Contact chemistry of a minibinder against a prophage acetyltransferase

The target is the GNAT family acetyltransferase of prophage PSPPH06, from Pseudomonadota: MEIEQITHLPPQMAALEKEAVAEGFRFLTRLISDWNSGATRFDAPGECLMAAYLSQQLVGIGGMSVDPFTPIRTGRLRHMYVTPTSRGQQVGRRLINALLAHASMHFESVRLYTDTFGGTAFYLRCGFARTEDAQATHIVQLRKL

The starting design is a minibinder of 63 residues: SDEAVVAGMSPEEAARARLLFRLRRALRRLMRSGKYPPPVVDALARRIREAFEDIEDEPDPPA

Folding the sequences together gives this model.
Amino acid sequence: MEIEQITHLPPQMAALEKEAVAEGFRFLTRLISDWNSGATRFDAPGECLMAAYLSQQLVGIGGMSVDPFTPIRTGRLRHMYVTPTSRGQQVGRRLINALLAHASMHFESVRLYTDTFGGTAFYLRCGFARTEDAQATHIVQLRKL
Amino acid sequence: SDEAVVAGMSPEEAARARLLFRLRRALRRLMRSGKYPPPVVDALARRIREAFEDIEDEPDPPA
């Protein structure tokens, strides 16, 4: 399995977006639209977009952006998706580890919003804590040496 | 706070956003209560996402 930072949307993104739509999620559709328009390119300090490949197939994606709802040194985990057929193979965990390692060089914490039981369970296992904020469900503090 | 988030919106946009924030908080309480089966709660979350897709950024599916 290969995790890589990407600076262009891979050609296989359209197939991943169709799978997300079939599961009732529009956030990859929004990612593609915002990328194509230039509204979001994940190019500010601490930001990145990461892709996961299994046998050269795109099986997952995840993004890190500046959190628009907090004032300083907070990242926002966005666009986490793993294809259904690749779940349970540590793809999401590997994506999170890479995203947080990149984020740790610039952010003190990372927040996210999830509204599914599976997402909640996954992020708790990854070390996130619950938060009561209106704009985020979970947070992790990034350690510094 | 909710008020900081809606400060630049029209009255109609702000009203919809406040409703979404209230629904998100209710959904979070419902999920954390443990009173309902996960598929029921996830279906409600999906309906809220569909009703507010112009505002709601993204929930993450399970990894």

At the outset, the binder's second helix (Arg24, Arg28, Met31, Arg32) lies against target residues 113–117 and 130–137. Its third helix runs from target Phe117 past Asp115 to Gly24 and Phe25, and its C-terminal loop, or tail, reaches target Phe27 and Arg78.

All structures and binding changes here are computed predictions, not experimental observations. Every replacement is in the binder, and each design is compared with the reference, the best design up to that point.

1. p.Glu58Phe leaves predicted binding about the same. Glu58, in the tail, forms a salt bridge with target Arg78, whereas the phenylalanine finds no stable partner. The pose shifts and binder Asp57 comes against target Arg30, which may offset the lost charge pair. The starting design remains the reference.

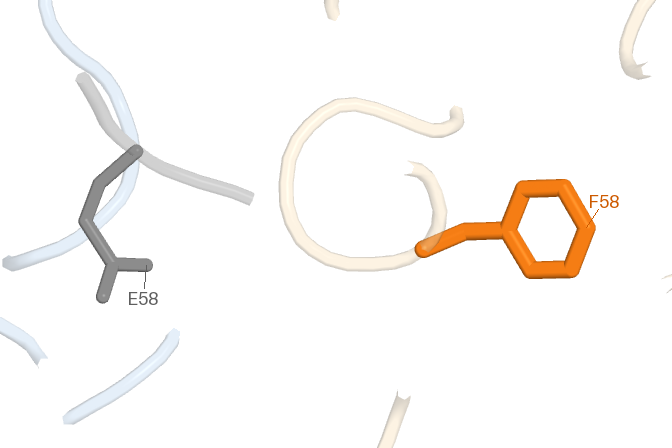
p.Glu58Phe, with the old binder laid onto the new pose and no target residue near enough to draw; in close-ups the old side chain is gray, the new one orange and target residues blue. Throughout, dashed lines are the polar contacts of just the one model drawn; some don't hold up in repeat predictions, and the text doesn't count them.

2. p.Pro59Tyr also makes no appreciable predicted difference. Pro59 only grazes target Tyr113, and the larger aromatic side chain rests against it. Binder Asp57 again meets target Arg30, but binder Val41 leaves target Phe117, so contacts seem to be traded with no net benefit. The tyrosine is not kept.

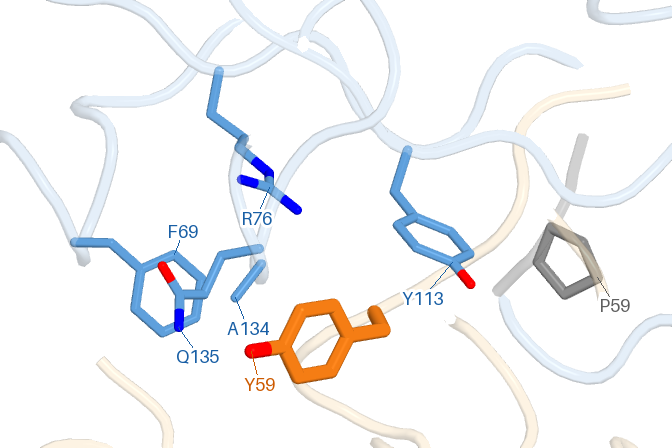
p.Pro59Tyr near target Tyr113, Arg76 and Gln135, with the old binder laid onto the new pose.

3. p.Pro59Asn brings a predicted gain. Where proline scarcely reaches the target, asparagine hydrogen-bonds to the backbone of target Leu77, His79, Met80 and Tyr113 and lies against Arg78 and Met80. Its amide can both donate and accept hydrogen bonds, which probably suits a pocket lined with main-chain groups. This design becomes the reference.

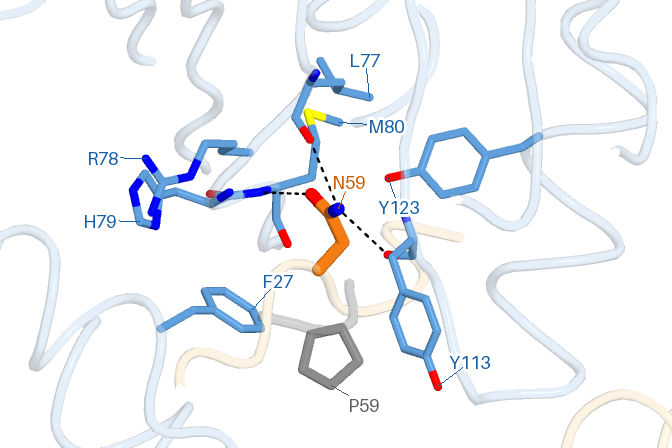
p.Pro59Asn among target Leu77, Arg78, His79, Met80 and Tyr113.

4. p.Arg28Asn/p.Asp42Met produces a large predicted loss. In the reference, Arg28 of the second helix hydrogen-bonds to the backbone of target Thr131, Asp133 and Ala136, and Asp42 of the third helix to that of Phe117. The variant cannot be placed reliably on the target. Asparagine lacks arginine's reach and methionine lacks aspartate's polar end, so either could be responsible; both are dropped.

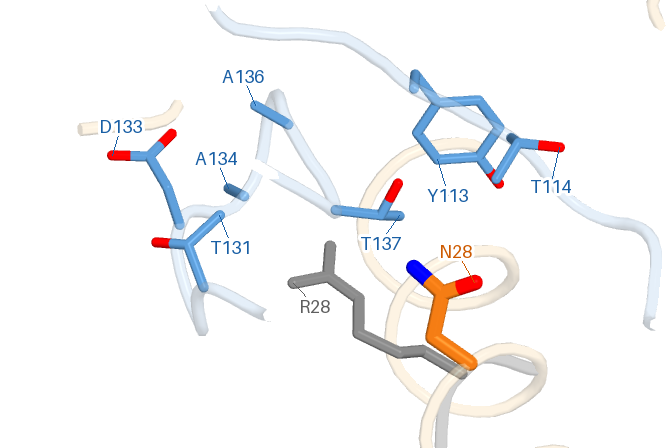
p.Arg28Asn near target Thr131, Asp133 and Ala136, with the variant laid onto the earlier design's pose.

5. With p.Ala63Asn, predicted binding is essentially unchanged. The binder's last residue exchanges a main-chain hydrogen bond with target Gly88 for contact with target Phe122. Binder Arg28 adds a bond to the backbone of target Glu132, while binder Glu56 loses its salt bridge with target Arg78. These changes appear to cancel, and Ala63 stays.

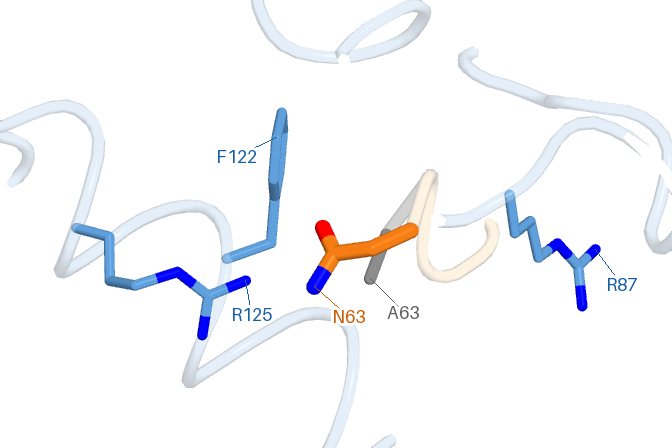
p.Ala63Asn beside target Arg87, Phe122 and Arg125.

6. A predicted loss follows p.Asp60Arg. This tail position lies between opposite charges on the target: aspartate pairs with Arg87 but is close to Glu23, and arginine pairs with Glu23 but is close to Arg87. Both contact target Phe25, Phe27 and Tyr81. Reversing the charge thus only moves the repulsion, and the added bulk may disturb the tail, since binder Glu56 and Asp57 lose contacts. The reference stands.

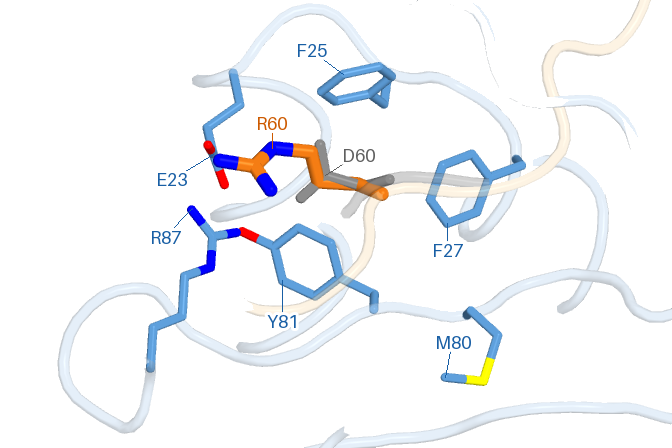
p.Asp60Arg with target Glu23, Phe25, Phe27, Tyr81 and Arg87.

7. p.Ile55Asp/p.Glu58Phe yields a predicted gain. Ile55 hardly meets target Arg30, whereas aspartate forms a salt bridge with it and also contacts target Arg26. Position 58 gives up a salt bridge with target Arg76 and a main-chain bond with His79, and its new ring settles against target Phe27. Acid beside arginine and ring beside ring are both plausible contributors. Phe58 alone was neutral in design 1, but that binder lacked Asn59, so the credit cannot be divided. Both replacements enter the reference.

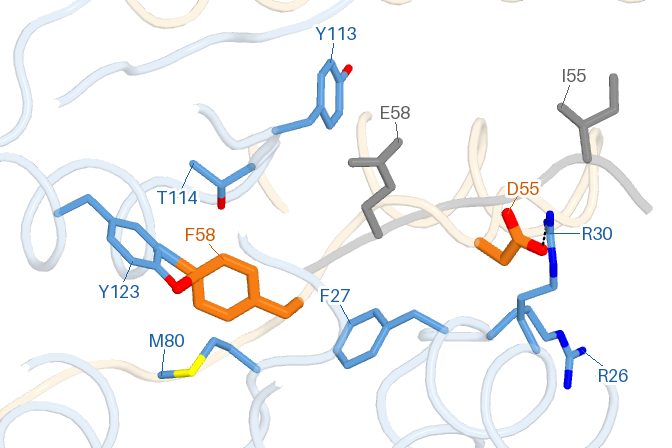
p.Ile55Asp/p.Glu58Phe near target Arg26, Phe27, Arg30 and Tyr113, with the old binder laid onto the new pose.

8. p.Asp42Ser is about neutral in the prediction. Serine loses the aspartate's contact with target Thr116 and its hydrogen bond to the Phe117 backbone, keeping only a light touch on Phe117. That bond therefore seems dispensable, which turns suspicion for design 4 toward the loss of Arg28, although a bulky Met42 could do harm that serine does not. Asp42 is retained.

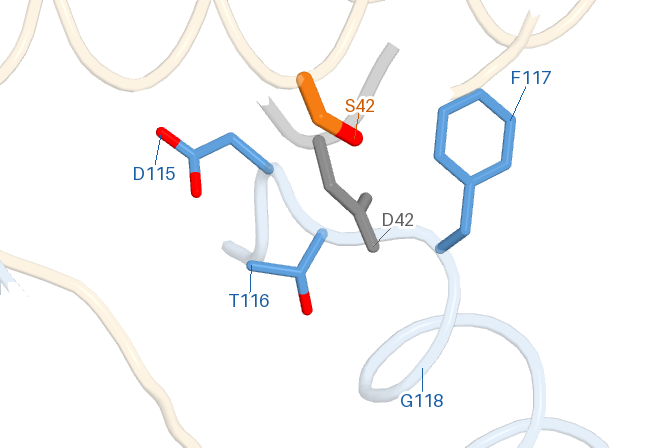
p.Asp42Ser beside target Asp115, Thr116, Phe117 and Gly118.

9. p.Asp60Gly gives a large predicted gain. In the current reference, Asp60 merely brushes target Met80 and Val82; glycine makes a main-chain hydrogen bond with Met80. Next door, binder Asn59 adds contact with target Leu77 and a bond to the Arg78 backbone. Having no side chain and unusual backbone freedom, glycine probably lets the tail sit deeper, outweighing lost contacts such as binder Arg24 with target Tyr113. This design is the new reference.

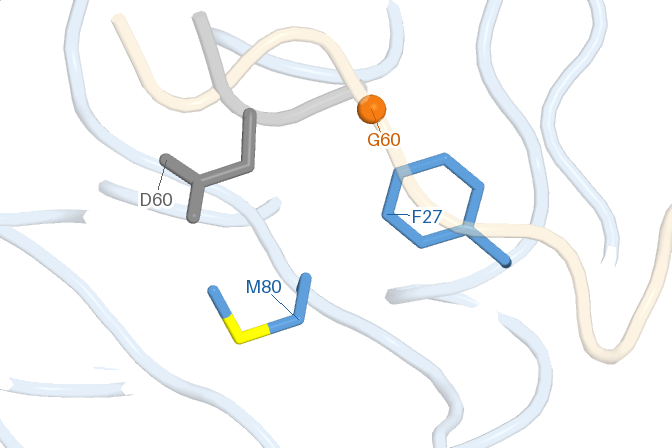
p.Asp60Gly with target Phe27 and Met80, the old binder laid onto the new pose.

10. For p.Phe58Tyr/p.Pro62Ser the result is a predicted loss. Tyr58 keeps the phenylalanine's contacts with target Tyr113 and Asp115 but leaves Phe27. Ser62 stays against target Met80 and Val82 and gains a main-chain bond with Gly92, yet gives up the proline's contacts with Phe122 and Tyr123. Both replacements add polarity where the reference meets aromatic rings, so either may be costly. Neither is kept.

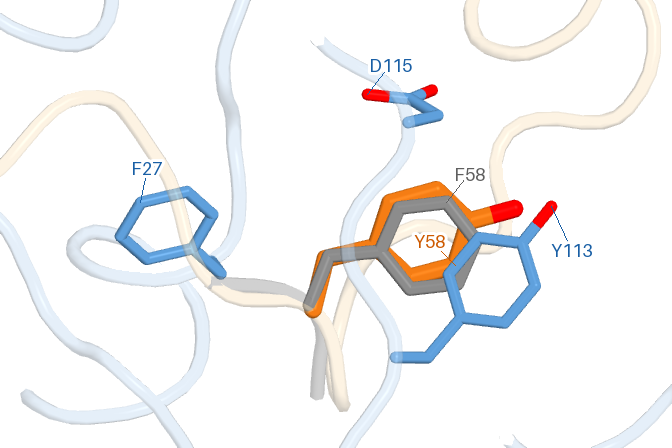
p.Phe58Tyr with target Phe27, Tyr113 and Asp115.

11. p.Arg28Tyr/p.Asp42Phe leads to a large predicted loss. As in design 4, no dependable binding arrangement emerges. Tyrosine cannot reproduce the spread of hydrogen bonds from Arg28 to the backbone of target Thr131, Asp133 and Ala136, and phenylalanine may crowd target Thr116 and Phe117. The two effects are again inseparable, and the reference is unchanged.

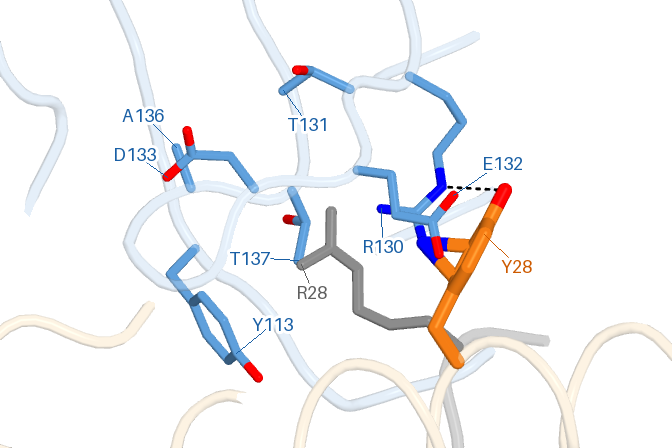
p.Arg28Tyr near target Thr131, Asp133, Ala136 and Thr137.

12. p.Phe21Leu/p.Phe58Leu comes out as a predicted loss. Position 21, in the second helix, is marginal with either residue, just reaching target Gln135. Leu58 still meets target Phe27 and Tyr113 but no longer Asp115, and binder Asn59 loses its bond to the target Arg78 backbone. A poorer fit at 58 is the likelier cause, though it is not tested alone. Both phenylalanines stay.

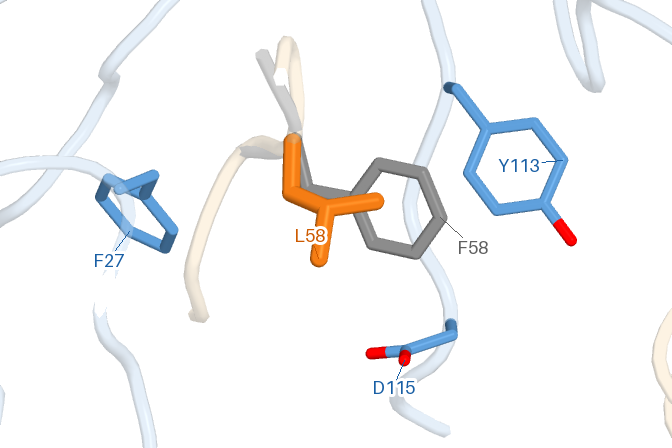
p.Phe58Leu with target Phe27, Tyr113 and Asp115.

13. Neither a clear gain nor a clear loss is predicted for p.Leu27His/p.Glu56Gln. In the second helix, His27 lies against target Asp115, which leucine only skims. In the tail, Gln56 forfeits the salt bridge with target Arg30 but remains beside it and adds a bond from its own backbone to target His79. The salt bridge may matter little, or the new contacts may compensate. The pair is set aside.

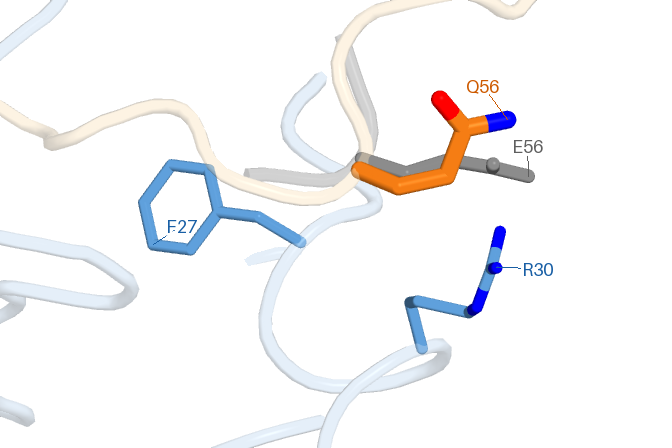
p.Glu56Gln near target Phe27 and Arg30.

14. p.Glu53Lys/p.Glu56Ala likewise holds predicted binding level. Lys53 contacts target Arg26 as glutamate does, despite the reversed charge. Ala56 behaves like Gln56, losing the salt bridge with target Arg30 while its backbone bonds to target His79. Removing both acids at no evident cost suggests that this stretch depends little on their charge. The reference is retained.

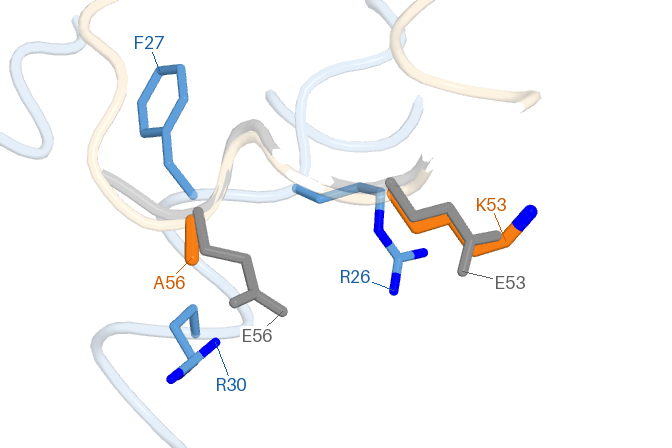
p.Glu53Lys/p.Glu56Ala with target Arg26, Phe27 and Arg30.

15. On its own, p.Phe58Tyr causes a predicted loss. Tyrosine keeps the contacts with target Phe27, Tyr113 and Asp115 and the main-chain bond with His79, so its own contacts do not explain the result. The hydroxyl may displace the tail slightly, as binder Asn59 loses its bond to the target Arg78 backbone and binder Pro62 leaves target Val82. Tyr58 is rejected, and could by itself account for design 10.

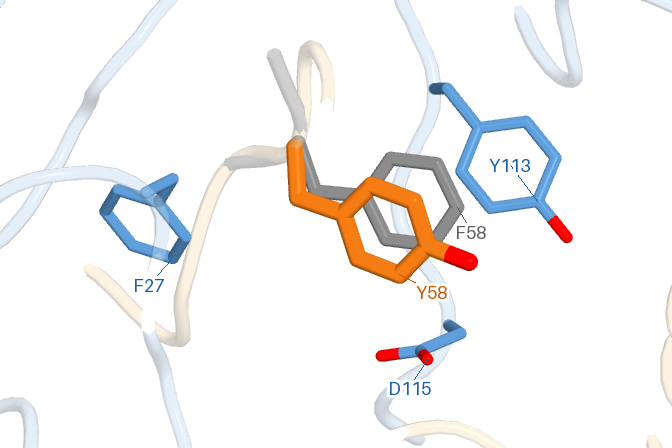
p.Phe58Tyr alone, beside target Phe27, Tyr113 and Asp115.

16. A large predicted loss accompanies p.Phe58Leu/p.Gly60Ile. Leu58 now lies against target Phe25 and Phe27, without the phenylalanine's contacts to Tyr113 and Asp115 or its main-chain bond with His79. Ile60 keeps the bond with target Met80 and adds contacts with Phe25, Phe27 and Tyr81, but binder Asn59 leaves target Leu77. Since the loss exceeds that of design 12, which also carries Leu58, the branched side chain at 60 probably wedges the tail out of place. Neither replacement is adopted.

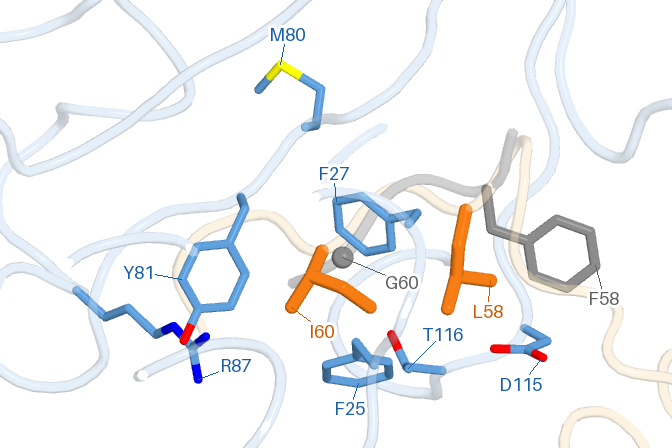
p.Phe58Leu/p.Gly60Ile among target Phe25, Phe27, Met80, Tyr81 and Asp115.

17. p.Asn59Ser results in a predicted loss. Serine still hydrogen-bonds to the backbone of target Leu77, His79 and Met80, but its side chain misses the bonds to Arg78 and Tyr113 and the contact with Tyr123. It appears polar enough for the pocket but too short to span it. Asn59 stays.

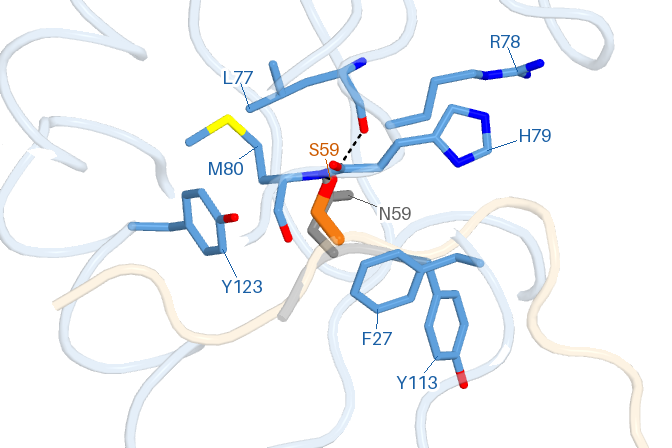
p.Asn59Ser among target Leu77, Arg78, His79, Met80, Tyr113 and Tyr123.

18. p.Met31Gln has little effect on predicted binding. Met31, in the second helix, rests on target Thr116, Phe117 and Thr120. Glutamine, of similar length, instead hydrogen-bonds to the backbone of target Asp115. This patch seems to accept either nonpolar contact or a polar bond, and methionine is kept.

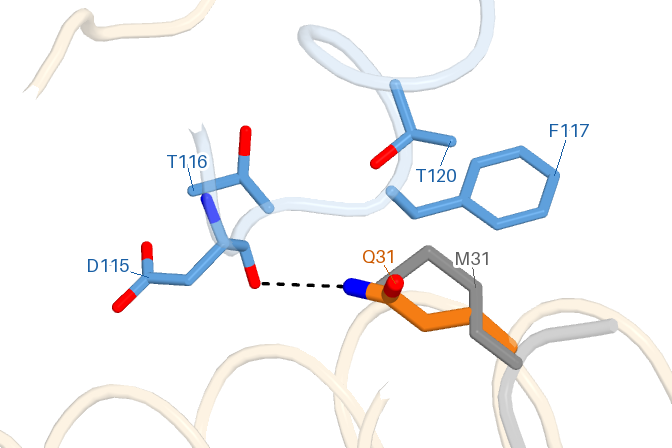
p.Met31Gln with target Asp115, Thr116, Phe117 and Thr120.

19. p.Asn59Leu incurs a large predicted loss. Leucine is close to asparagine in size and still contacts target Met80 and Tyr123, but all the hydrogen bonds at this position vanish, as does the main-chain bond between binder Phe58 and target His79. Filling the pocket while leaving its backbone groups unpaired is the likely penalty. Leucine is discarded.

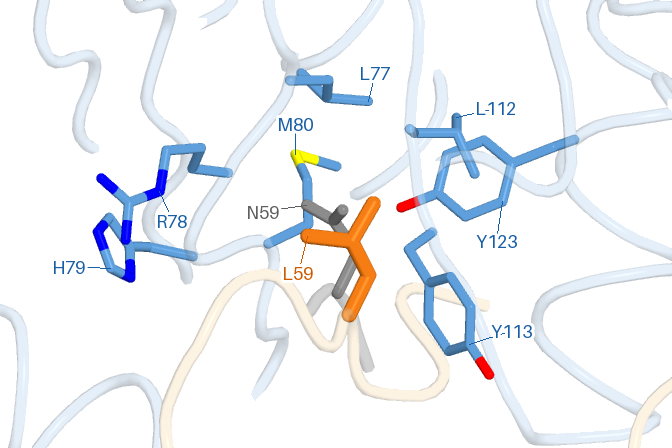
p.Asn59Leu among target Leu77, Arg78, His79, Met80, Tyr113 and Tyr123.

The best binder overall is design 9, which carries p.Ile55Asp/p.Glu58Phe/p.Pro59Asn/p.Asp60Gly and shows a large predicted gain over the start, with a confidently modelled interface: SDEAVVAGMSPEEAARARLLFRLRRALRRLMRSGKYPPPVVDALARRIREAFEDDEDFNGPPA

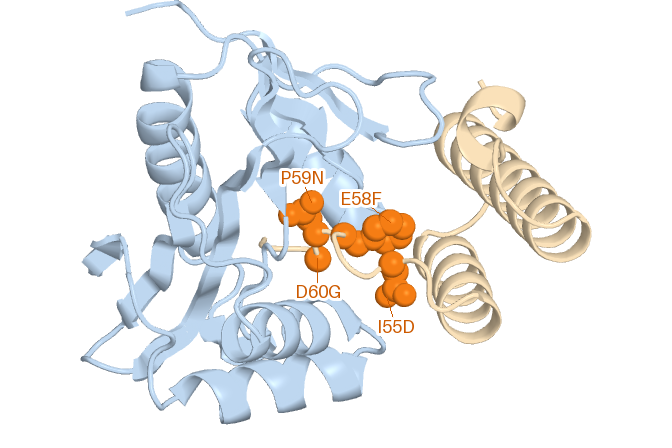
The whole final complex, with the target pale blue, the binder pale orange and side chains that differ from the start as orange spheres.

The predictions favor a binder whose tail lies closely along the backbone of target residues 77–80. Position 59 is best served by asparagine, whose amide bridges that segment and target Tyr113; serine does less well and leucine far less. Position 60 favors glycine, bonded through its main chain to target Met80, over charged or bulky residues. Once the tail is seated, position 58 favors phenylalanine against target Phe27, Tyr113 and Asp115, ahead of tyrosine and probably leucine. Pro62 covers the nonpolar patch of target Met80, Val82, Phe122 and Tyr123, though its contribution is not isolated. Neither is that of Asp55, whose salt bridge to target Arg30 does not persist in the final model.

On the helices, the predictions favor keeping Arg28 against the backbone of target residues 131–136, with the caveat that it is only ever replaced together with Asp42. The salt bridges from binder Arg32 to target Glu132 and binder Arg49 to target Asp115 are present but untested. Binder positions 27, 31, 53, 56 and 63 tolerate the residues tried, and 42 tolerates serine. The changes to avoid are a nonpolar side chain in the Asn59 pocket, bulk at 60, a hydroxyl on the ring at 58, and the joint replacement of Arg28 and Asp42.